# A helical minibinder against a DUF1905 protein from Hymenobacter

The target was a DUF1905 domain-containing protein from Hymenobacter: MRRPGERAAYPMPIELFIGDVTLERFPGKGGWTYAPLPATVAAPRSWFNQLRVSGQIDDFALENATLMPLGGGQLFLPVRAAIRKQIGKEAGDVVRLQLLCADEEAPLMVSEEDFTECLAEVPGALACYAQLPATARQAWVAWVAAAPTDEQKVARMETACQRLAAHSGPAPCLPSA

The starting design was a minibinder of 63 residues: QINEDADVREAAEYLAARGGSIPEQTLRTWHRWTRRFLRRNGRESPDSVRDLFMRFAVMEAFQ

Folding the sequences together gives this model.
Amino acid sequence: MRRPGERAAYPMPIELFIGDVTLERFPGKGGWTYAPLPATVAAPRSWFNQLRVSGQIDDFALENATLMPLGGGQLFLPVRAAIRKQIGKEAGDVVRLQLLCADEEAPLMVSEEDFTECLAEVPGALACYAQLPATARQAWVAWVAAAPTDEQKVARMETACQRLAAHSGPAPCLPSA
Amino acid sequence: QINEDADVREAAEYLAARGGSIPEQTLRTWHRWTRRFLRRNGRESPDSVRDLFMRFAVMEAFQ
Repeated sequence: MRRPGERAAYPMPIELFIGDVTLERFPGKGGWTYAPLPATVAAPRSWFNQLRVSGQIDDFALENATLMPLGGGQLFLPVRAAIRKQIGKEAGDVVRLQLLCADEEAPLMVSEEDFTECLAEVPGALACYAQLPATARQAWVAWVAAAPTDEQKVARMETACQRLAAHSGPAPCLPSA
Repeated sequence: QINEDADVREAAEYLAARGGSIPEQTLRTWHRWTRRFLRRNGRESPDSVRDLFMRFAVMEAFQ
């Protein structure tokens, strides 16, 4: 039986990749350092061509890291300066990756309090929201909270702010009777 | 430690390297919203905030 507070691993975390890769730097301006994964690495599921992982790069523990699309179905791990300083590596160096697919996390819950605190940062949005009937207020909050991913919850919050600040157009998502 | 300036800078650099551009003030607003949601859910940590913030920023820039 799992202890309280431990994340449920159901199904078991999938070993995604263990191996050595050479750090590279993107050509051109902005020059991110990254670890390309072999083209044979397949994500079990990928939303928006991203994949959450955990594990290690050399001796540095990775929690909630994100693999990003490199193109042609290939993924890469961004290796930020803080990580590079810690492991003493830069582009051209070889690192050992041990990556697992992240466990499923409980979806974020979004309360009306959270929703209105975000609106308060956008001029006019909270005032417009406060004038809505209670059913319309509940519909906005429910629509944000019901987004299928946590990043889409943030996207719906942005839409709500834009719409309510403009005080025009219909609500993007209404509960049906 | 959660560091808005560092997270925003890294996001801006990643987006610029791939042809995207989001105004700095917009990125800072999104970072604060991400942090607020995670805090209210008991999941506020440097890794969790950075991860969710980056996933959202990339999604919005390259839909």

The site had a largely acidic helical face, with nonpolar surface supplied by target Cys118, Val154 and Met157. Nearby lay a target loop carrying Leu108 and a patch formed by Trp32, Met68 and Phe76. The binder's second helix met the helical face and the loop, its first helix touched the patch, and its third ran between patch and face.

None of these binders was made or assayed, and all structures and outcomes are predictions. Each candidate was built from the template, meaning the best design at that point, and compared with it. Changes always refer to the binder.

## The polar rim and the helical face

The first candidate, p.Asp51Leu, ranked worse than the starting template. Asp51, on the binder's third helix, had rested against target Asn64 and formed a hydrogen bond with Thr66. Leucine's side chain cannot make that bond and may have suited this polar spot badly, although the candidate could not be placed reliably on the target.

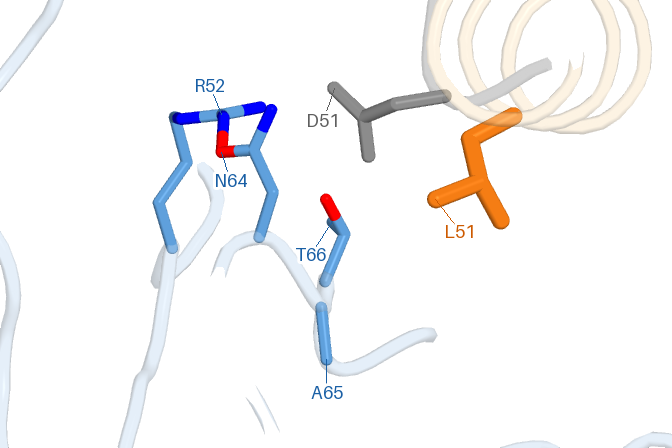
The p.Asp51Leu change, with the old side chain in gray, the new one in orange, and target Arg52, Asn64, Ala65 and Thr66 in blue. These views use one predicted model apiece and draw its polar contacts as dashes; a bond that most other predictions lack is treated as absent in the text.

With p.Trp33Ile, the ranking stayed about the same. On the second helix, isoleucine kept tryptophan's contacts with target Cys118, Met157 and Glu158, but gave up Cys161 and a hydrogen bond to Glu121. Nearby, binder Phe37 gained target Leu108 and Lys153, while binder Arg36 lost its salt bridge to Glu117. Gains and losses may have cancelled, and the template retained Trp33.

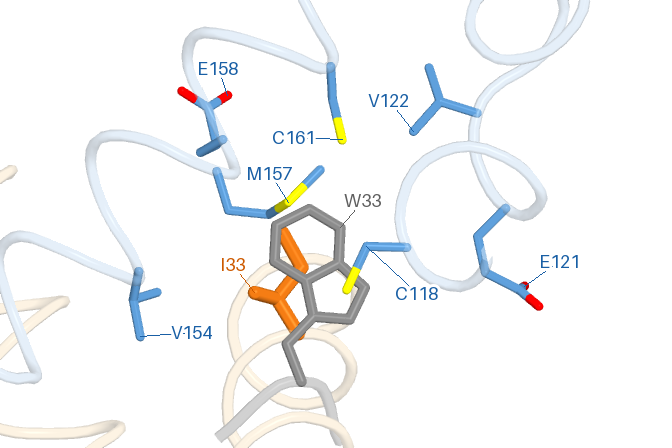
The p.Trp33Ile change among target Cys118, Glu121, Met157, Glu158 and Cys161.

The change p.Asp47Arg gave a poorer predicted binder. Asp47, early in the binder's third helix, had sat near the similarly charged target Glu63. Reversing the charge could in principle have created a salt bridge, but no dependable binding arrangement emerged, and the old contacts did not explain the result.

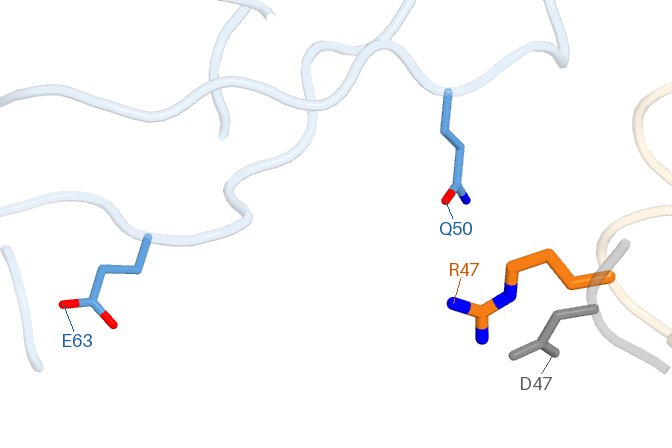
Target Gln50 and Glu63 beside p.Asp47Arg.

A candidate combining p.Glu10Lys/p.Arg32Gln/p.Phe37Tyr ranked worse. In the template, binder Glu10 on the first helix had paired with target Arg80, and binder Arg32 with target Glu121. Binder Phe37 had nestled among target Val110, Cys118, Val154 and Met157. Charge reversal, a lost salt bridge or a hydroxyl in nonpolar surroundings could each have hurt, but the new contacts were uncertain and the effects inseparable.

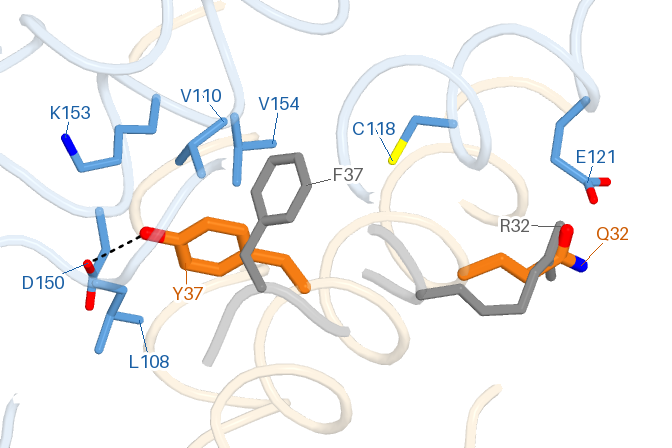
The p.Arg32Gln/p.Phe37Tyr changes with target Leu108, Val110, Cys118, Glu121 and Val154.

On its own, p.Phe37Leu ranked roughly level with the template and was not adopted. Of the ring's broad set of partners, leucine retained only target Asp114. Elsewhere, binder Arg18 reached target Phe26, and binder Trp33 exchanged its hydrogen bond to Glu121 for one to the Cys118 backbone. Why so much lost packing cost so little was unclear.

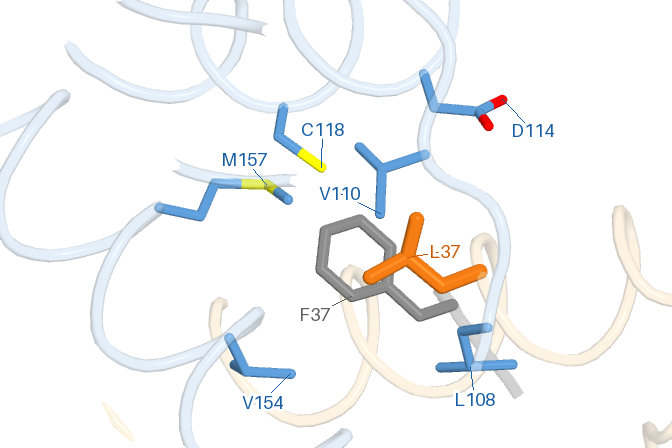
The p.Phe37Leu change amid target Val110, Asp114, Cys118, Val154 and Met157.

The p.Phe56Tyr candidate was a poorer predicted binder. From the third helix, binder Phe56 had lain against target Glu151, Val154 and Ala155. Tyrosine's placement was unresolved, but its hydroxyl may have crowded this surface or shed water without finding a hydrogen-bonding partner.

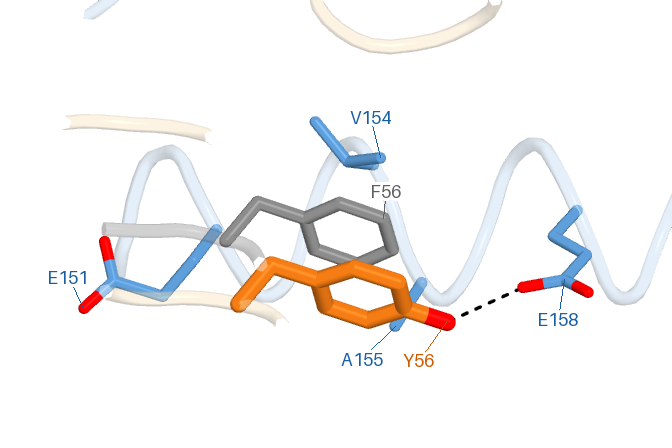
Target Glu151, Val154, Ala155 and Glu158 around p.Phe56Tyr.

## The second helix and its acidic neighbours

Together, p.Arg36His/p.Leu38Val/p.Asn41Asp ranked worse. Binder Arg36 had formed salt bridges with target Glu117 and Glu121. Binder Leu38 and Asn41 had both touched target Leu108, with Asn41 also bonding to the backbone of Met109. The candidate had no well-defined position on the target. Removing a positive charge and adding a negative one plausibly suited the acidic face poorly, though no single change could be blamed.

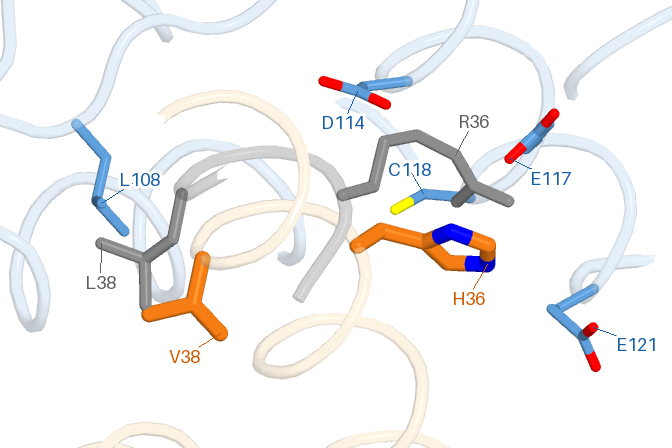
The p.Arg36His/p.Leu38Val changes with target Leu108, Asp114, Glu117, Cys118 and Glu121.

Introducing p.Phe37Trp left the ranking essentially unchanged. The larger ring kept all of phenylalanine's partners and added target Leu108 and Lys153, while packing was lost between binder Arg40 and target Asp114, and between binder Arg50 and target Arg80. Taken with the leucine result, this suggested that position 37 tolerated hydrophobic side chains of quite different sizes. The starting design remained the template.

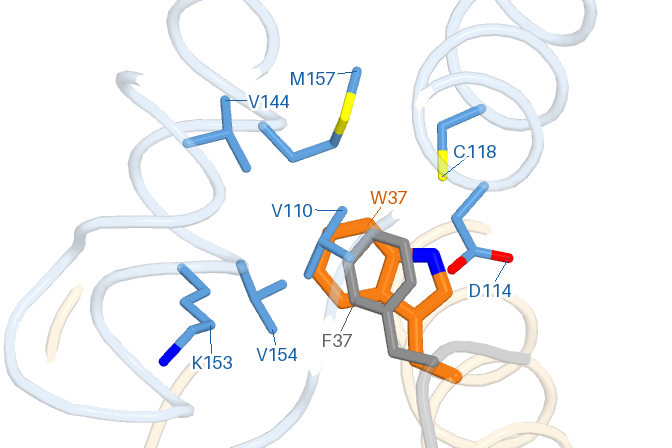
The p.Phe37Trp change among target Val110, Cys118, Val144, Lys153, Val154 and Met157.

The combination p.Trp30Tyr/p.Arg40Ser/p.Asp47Gln ranked better and became the template. Binder Tyr30 preserved tryptophan's hydrogen bond to target Glu158 and also leaned against that residue. Binder Ser40 offered a hydrogen bond to target Asp114 in place of arginine's salt bridges to Glu113 and Asp114. Binder Gln47 had no persistent partner, but removed a negative charge near target Glu63.

Closer packing or reduced repulsion may have helped, although no change was isolated. The gain came despite the loss of the hydrogen bond between binder Asp51 and target Thr66, so that bond alone probably did not explain the earlier result at position 51.

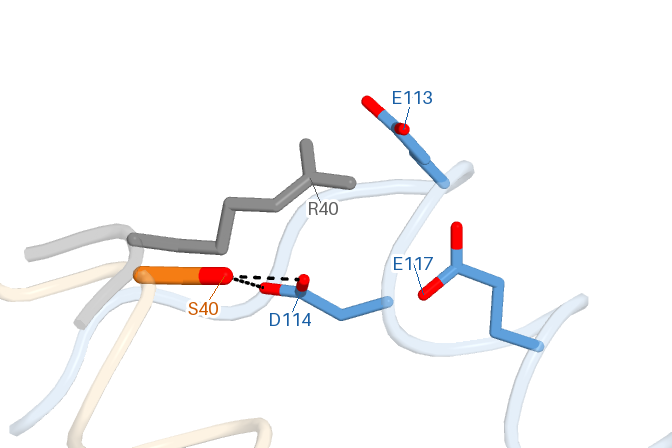
The p.Arg40Ser change facing target Glu113, Asp114 and Glu117.

Applied to this template, p.Trp33Ile ranked far better and was carried forward. Isoleucine gave up target Cys161 and the hydrogen bonds to Glu121 and the Cys118 backbone, but now touched Val154 as well as Cys118, Met157 and Glu158. Binder Tyr30, Arg36 and Phe37 gained contact with target Val154, Cys118 and Val144, respectively, although Tyr30 lost its hydrogen bond and binder Arg32 its salt bridge.

The smaller side chain may have let the helix settle more snugly, trading polar bonds for nonpolar packing. Since the same change had been neutral in the starting design, its value evidently depended on the residues at one or more of positions 30, 40 and 47.

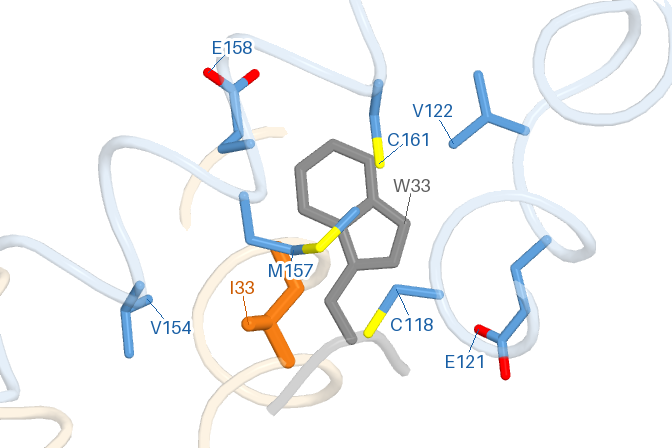
The p.Trp33Ile change with target Cys118, Glu121, Val154, Met157 and Glu158.

The candidate p.Glu13Val/p.Ile33Asn/p.Met59His was a far poorer predicted binder. Binder Glu13 had only grazed target Lys29 and Gly30, whereas binder Met59 had lain against target Phe48, Glu151 and Gln152. No trustworthy complex was obtained. Placing a polar amide in isoleucine's largely nonpolar seat was a plausible cause, but the other changes could have contributed.

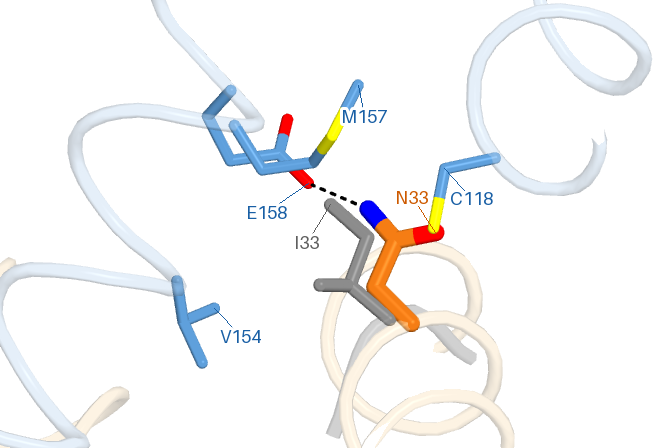
Target Cys118, Val154, Met157 and Glu158 around p.Ile33Asn.

The single change p.Ile33Gln ranked far worse. Its new contacts could not be established, but here an amide at position 33 was enough to cause a large decline. Both tryptophan and isoleucine had offered hydrophobic surface to target Cys118 and Met157, whereas glutamine probably paid a penalty for leaving water there. The template kept Ile33.

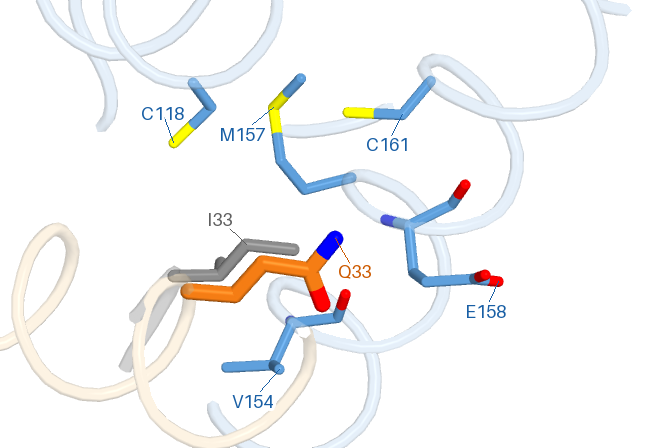
The p.Ile33Gln candidate laid onto the template's pose, with target Cys118, Val154, Met157, Glu158 and Cys161.

## The target's loops and the binder's third helix

With p.Glu10Ser/p.Arg36Phe/p.Arg55Asn, the design became a much poorer predicted binder. By this stage binder Glu10 merely brushed target Trp32. Binder Arg36, however, formed salt bridges with target Glu117 and Glu121, and binder Arg55 with target Glu151, despite lying near the target's Arg52. The candidate's position was uncertain. Losing these charge pairs was a likely explanation, though the share of each change was unknown.

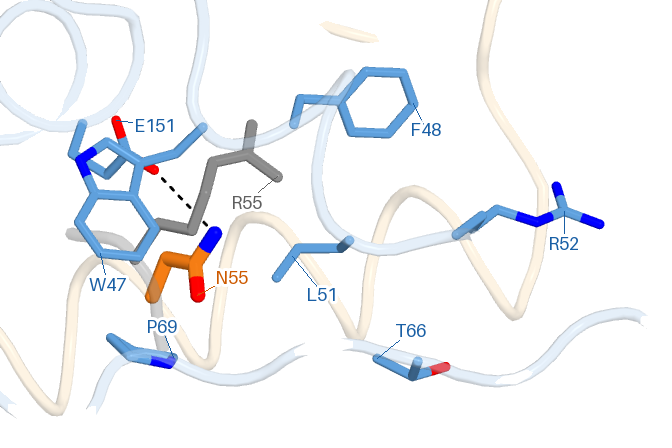
The p.Arg55Asn change near target Phe48, Arg52, Thr66 and Glu151.

The p.Leu38Ile candidate ranked worse. Both isomers reached from the second helix to Leu108 in the target's loop, but with isoleucine, binder Tyr30 lost touch with target Val154. Branching closer to the backbone may have shifted the helix enough to disturb packing some distance away.

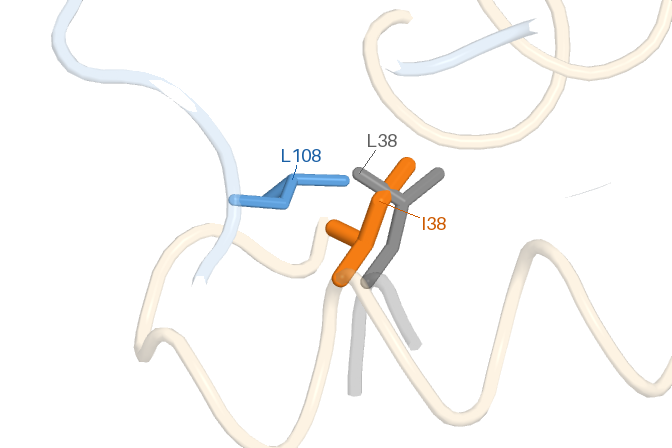
The p.Leu38Ile change opposite target Leu108.

No appreciable difference in rank followed p.Val58Phe, and the template was retained. Valine, on the third helix, had touched Pro69 in a target loop. Phenylalanine found no lasting partner, although binder Phe37 gained contact with target Cys118. The added bulk appeared to contribute little at this position.

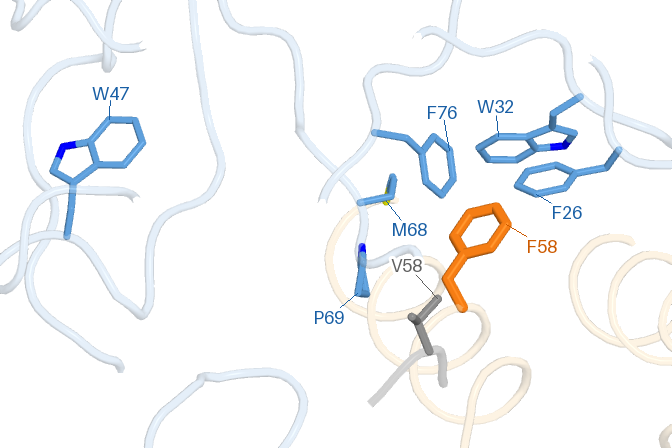
The p.Val58Phe change with target Phe26, Trp32, Trp47, Met68, Pro69 and Phe76.

The change p.Asn41Ser ranked far worse. At the end of the second helix, serine kept the hydrogen bond to the backbone of target Met109 but lost asparagine's contact with Leu108. Binder Tyr30 also parted from target Val154, and binder Arg36 lost its salt bridge to Glu121. New contacts from binder Arg36 to target Asp114 and from binder Phe37 to Leu108 evidently did not compensate. Asparagine's longer reach may have held the helix at a more suitable distance from the loop.

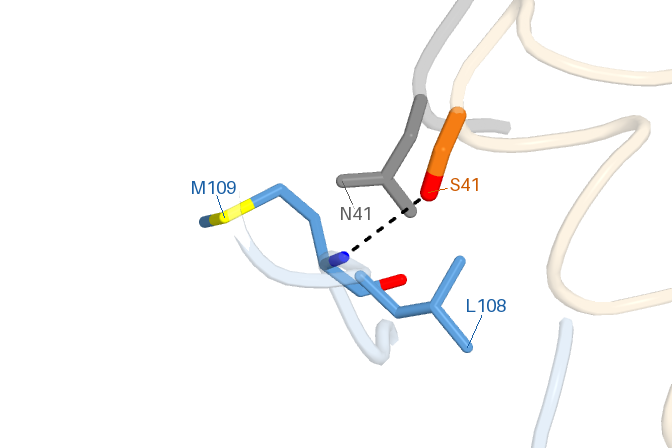
Target Leu108 and Met109 beside p.Asn41Ser.

The p.Phe56Val candidate was a better predicted binder and replaced the template. Valine stayed against target Glu151 and Val154 and relinquished Ala155, which binder Glu60 now touched. A compact side chain may have let the third helix sit closer, a reading consistent with the poorer showing of the larger tyrosine.

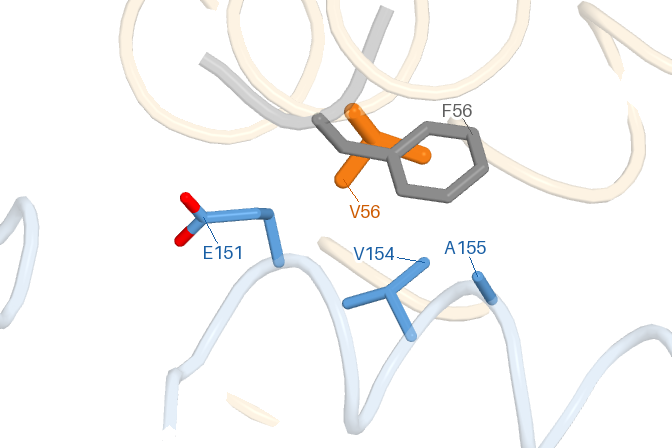
The p.Phe56Val change against target Glu151, Val154 and Ala155.

## The interface as a whole

The best design of the series carried p.Trp30Tyr/p.Trp33Ile/p.Arg40Ser/p.Asp47Gln/p.Phe56Val and ranked far better than the start.

Its sequence was: QINEDADVREAAEYLAARGGSIPEQTLRTYHRITRRFLRSNGRESPQSVRDLFMRVAVMEAFQ

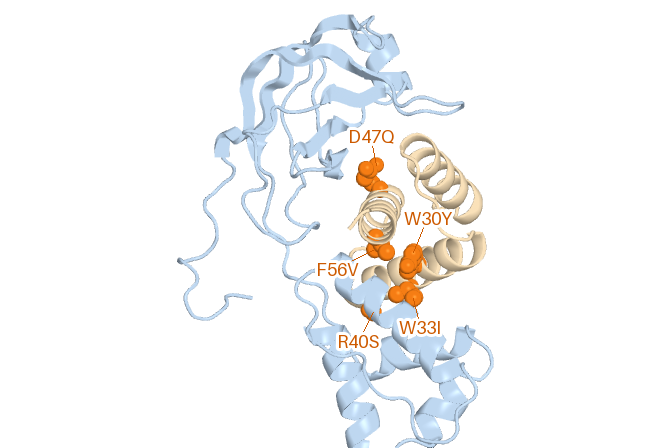
The whole final complex, with the target in pale blue, the binder in pale orange and the side chains that differ from the start as orange spheres.

The predictions favored a hydrophobic core of binder positions 33, 37 and 56 over target Cys118, Val154 and Met157. Isoleucine served best at 33 when accompanied by Tyr30, Ser40 and Gln47, which were assessed only as a group. Compact valine was preferred at 56, while 37 accepted phenylalanine, leucine or tryptophan in the starting design. Around this core, the predictions favored binder Leu38 and Asn41 against the target's Leu108 loop. Evidence from combined changes also supported keeping arginines at 36 and 55, facing the target's glutamates.

The changes to avoid, by these predictions, were a polar amide at 33, tyrosine at 56, leucine at 51, arginine at 47, and the seemingly mild substitutions of isoleucine at 38 and serine at 41. Larger rings at 37 and 58 brought no predicted benefit, suggesting that this target rewarded well-seated helices more than added bulk.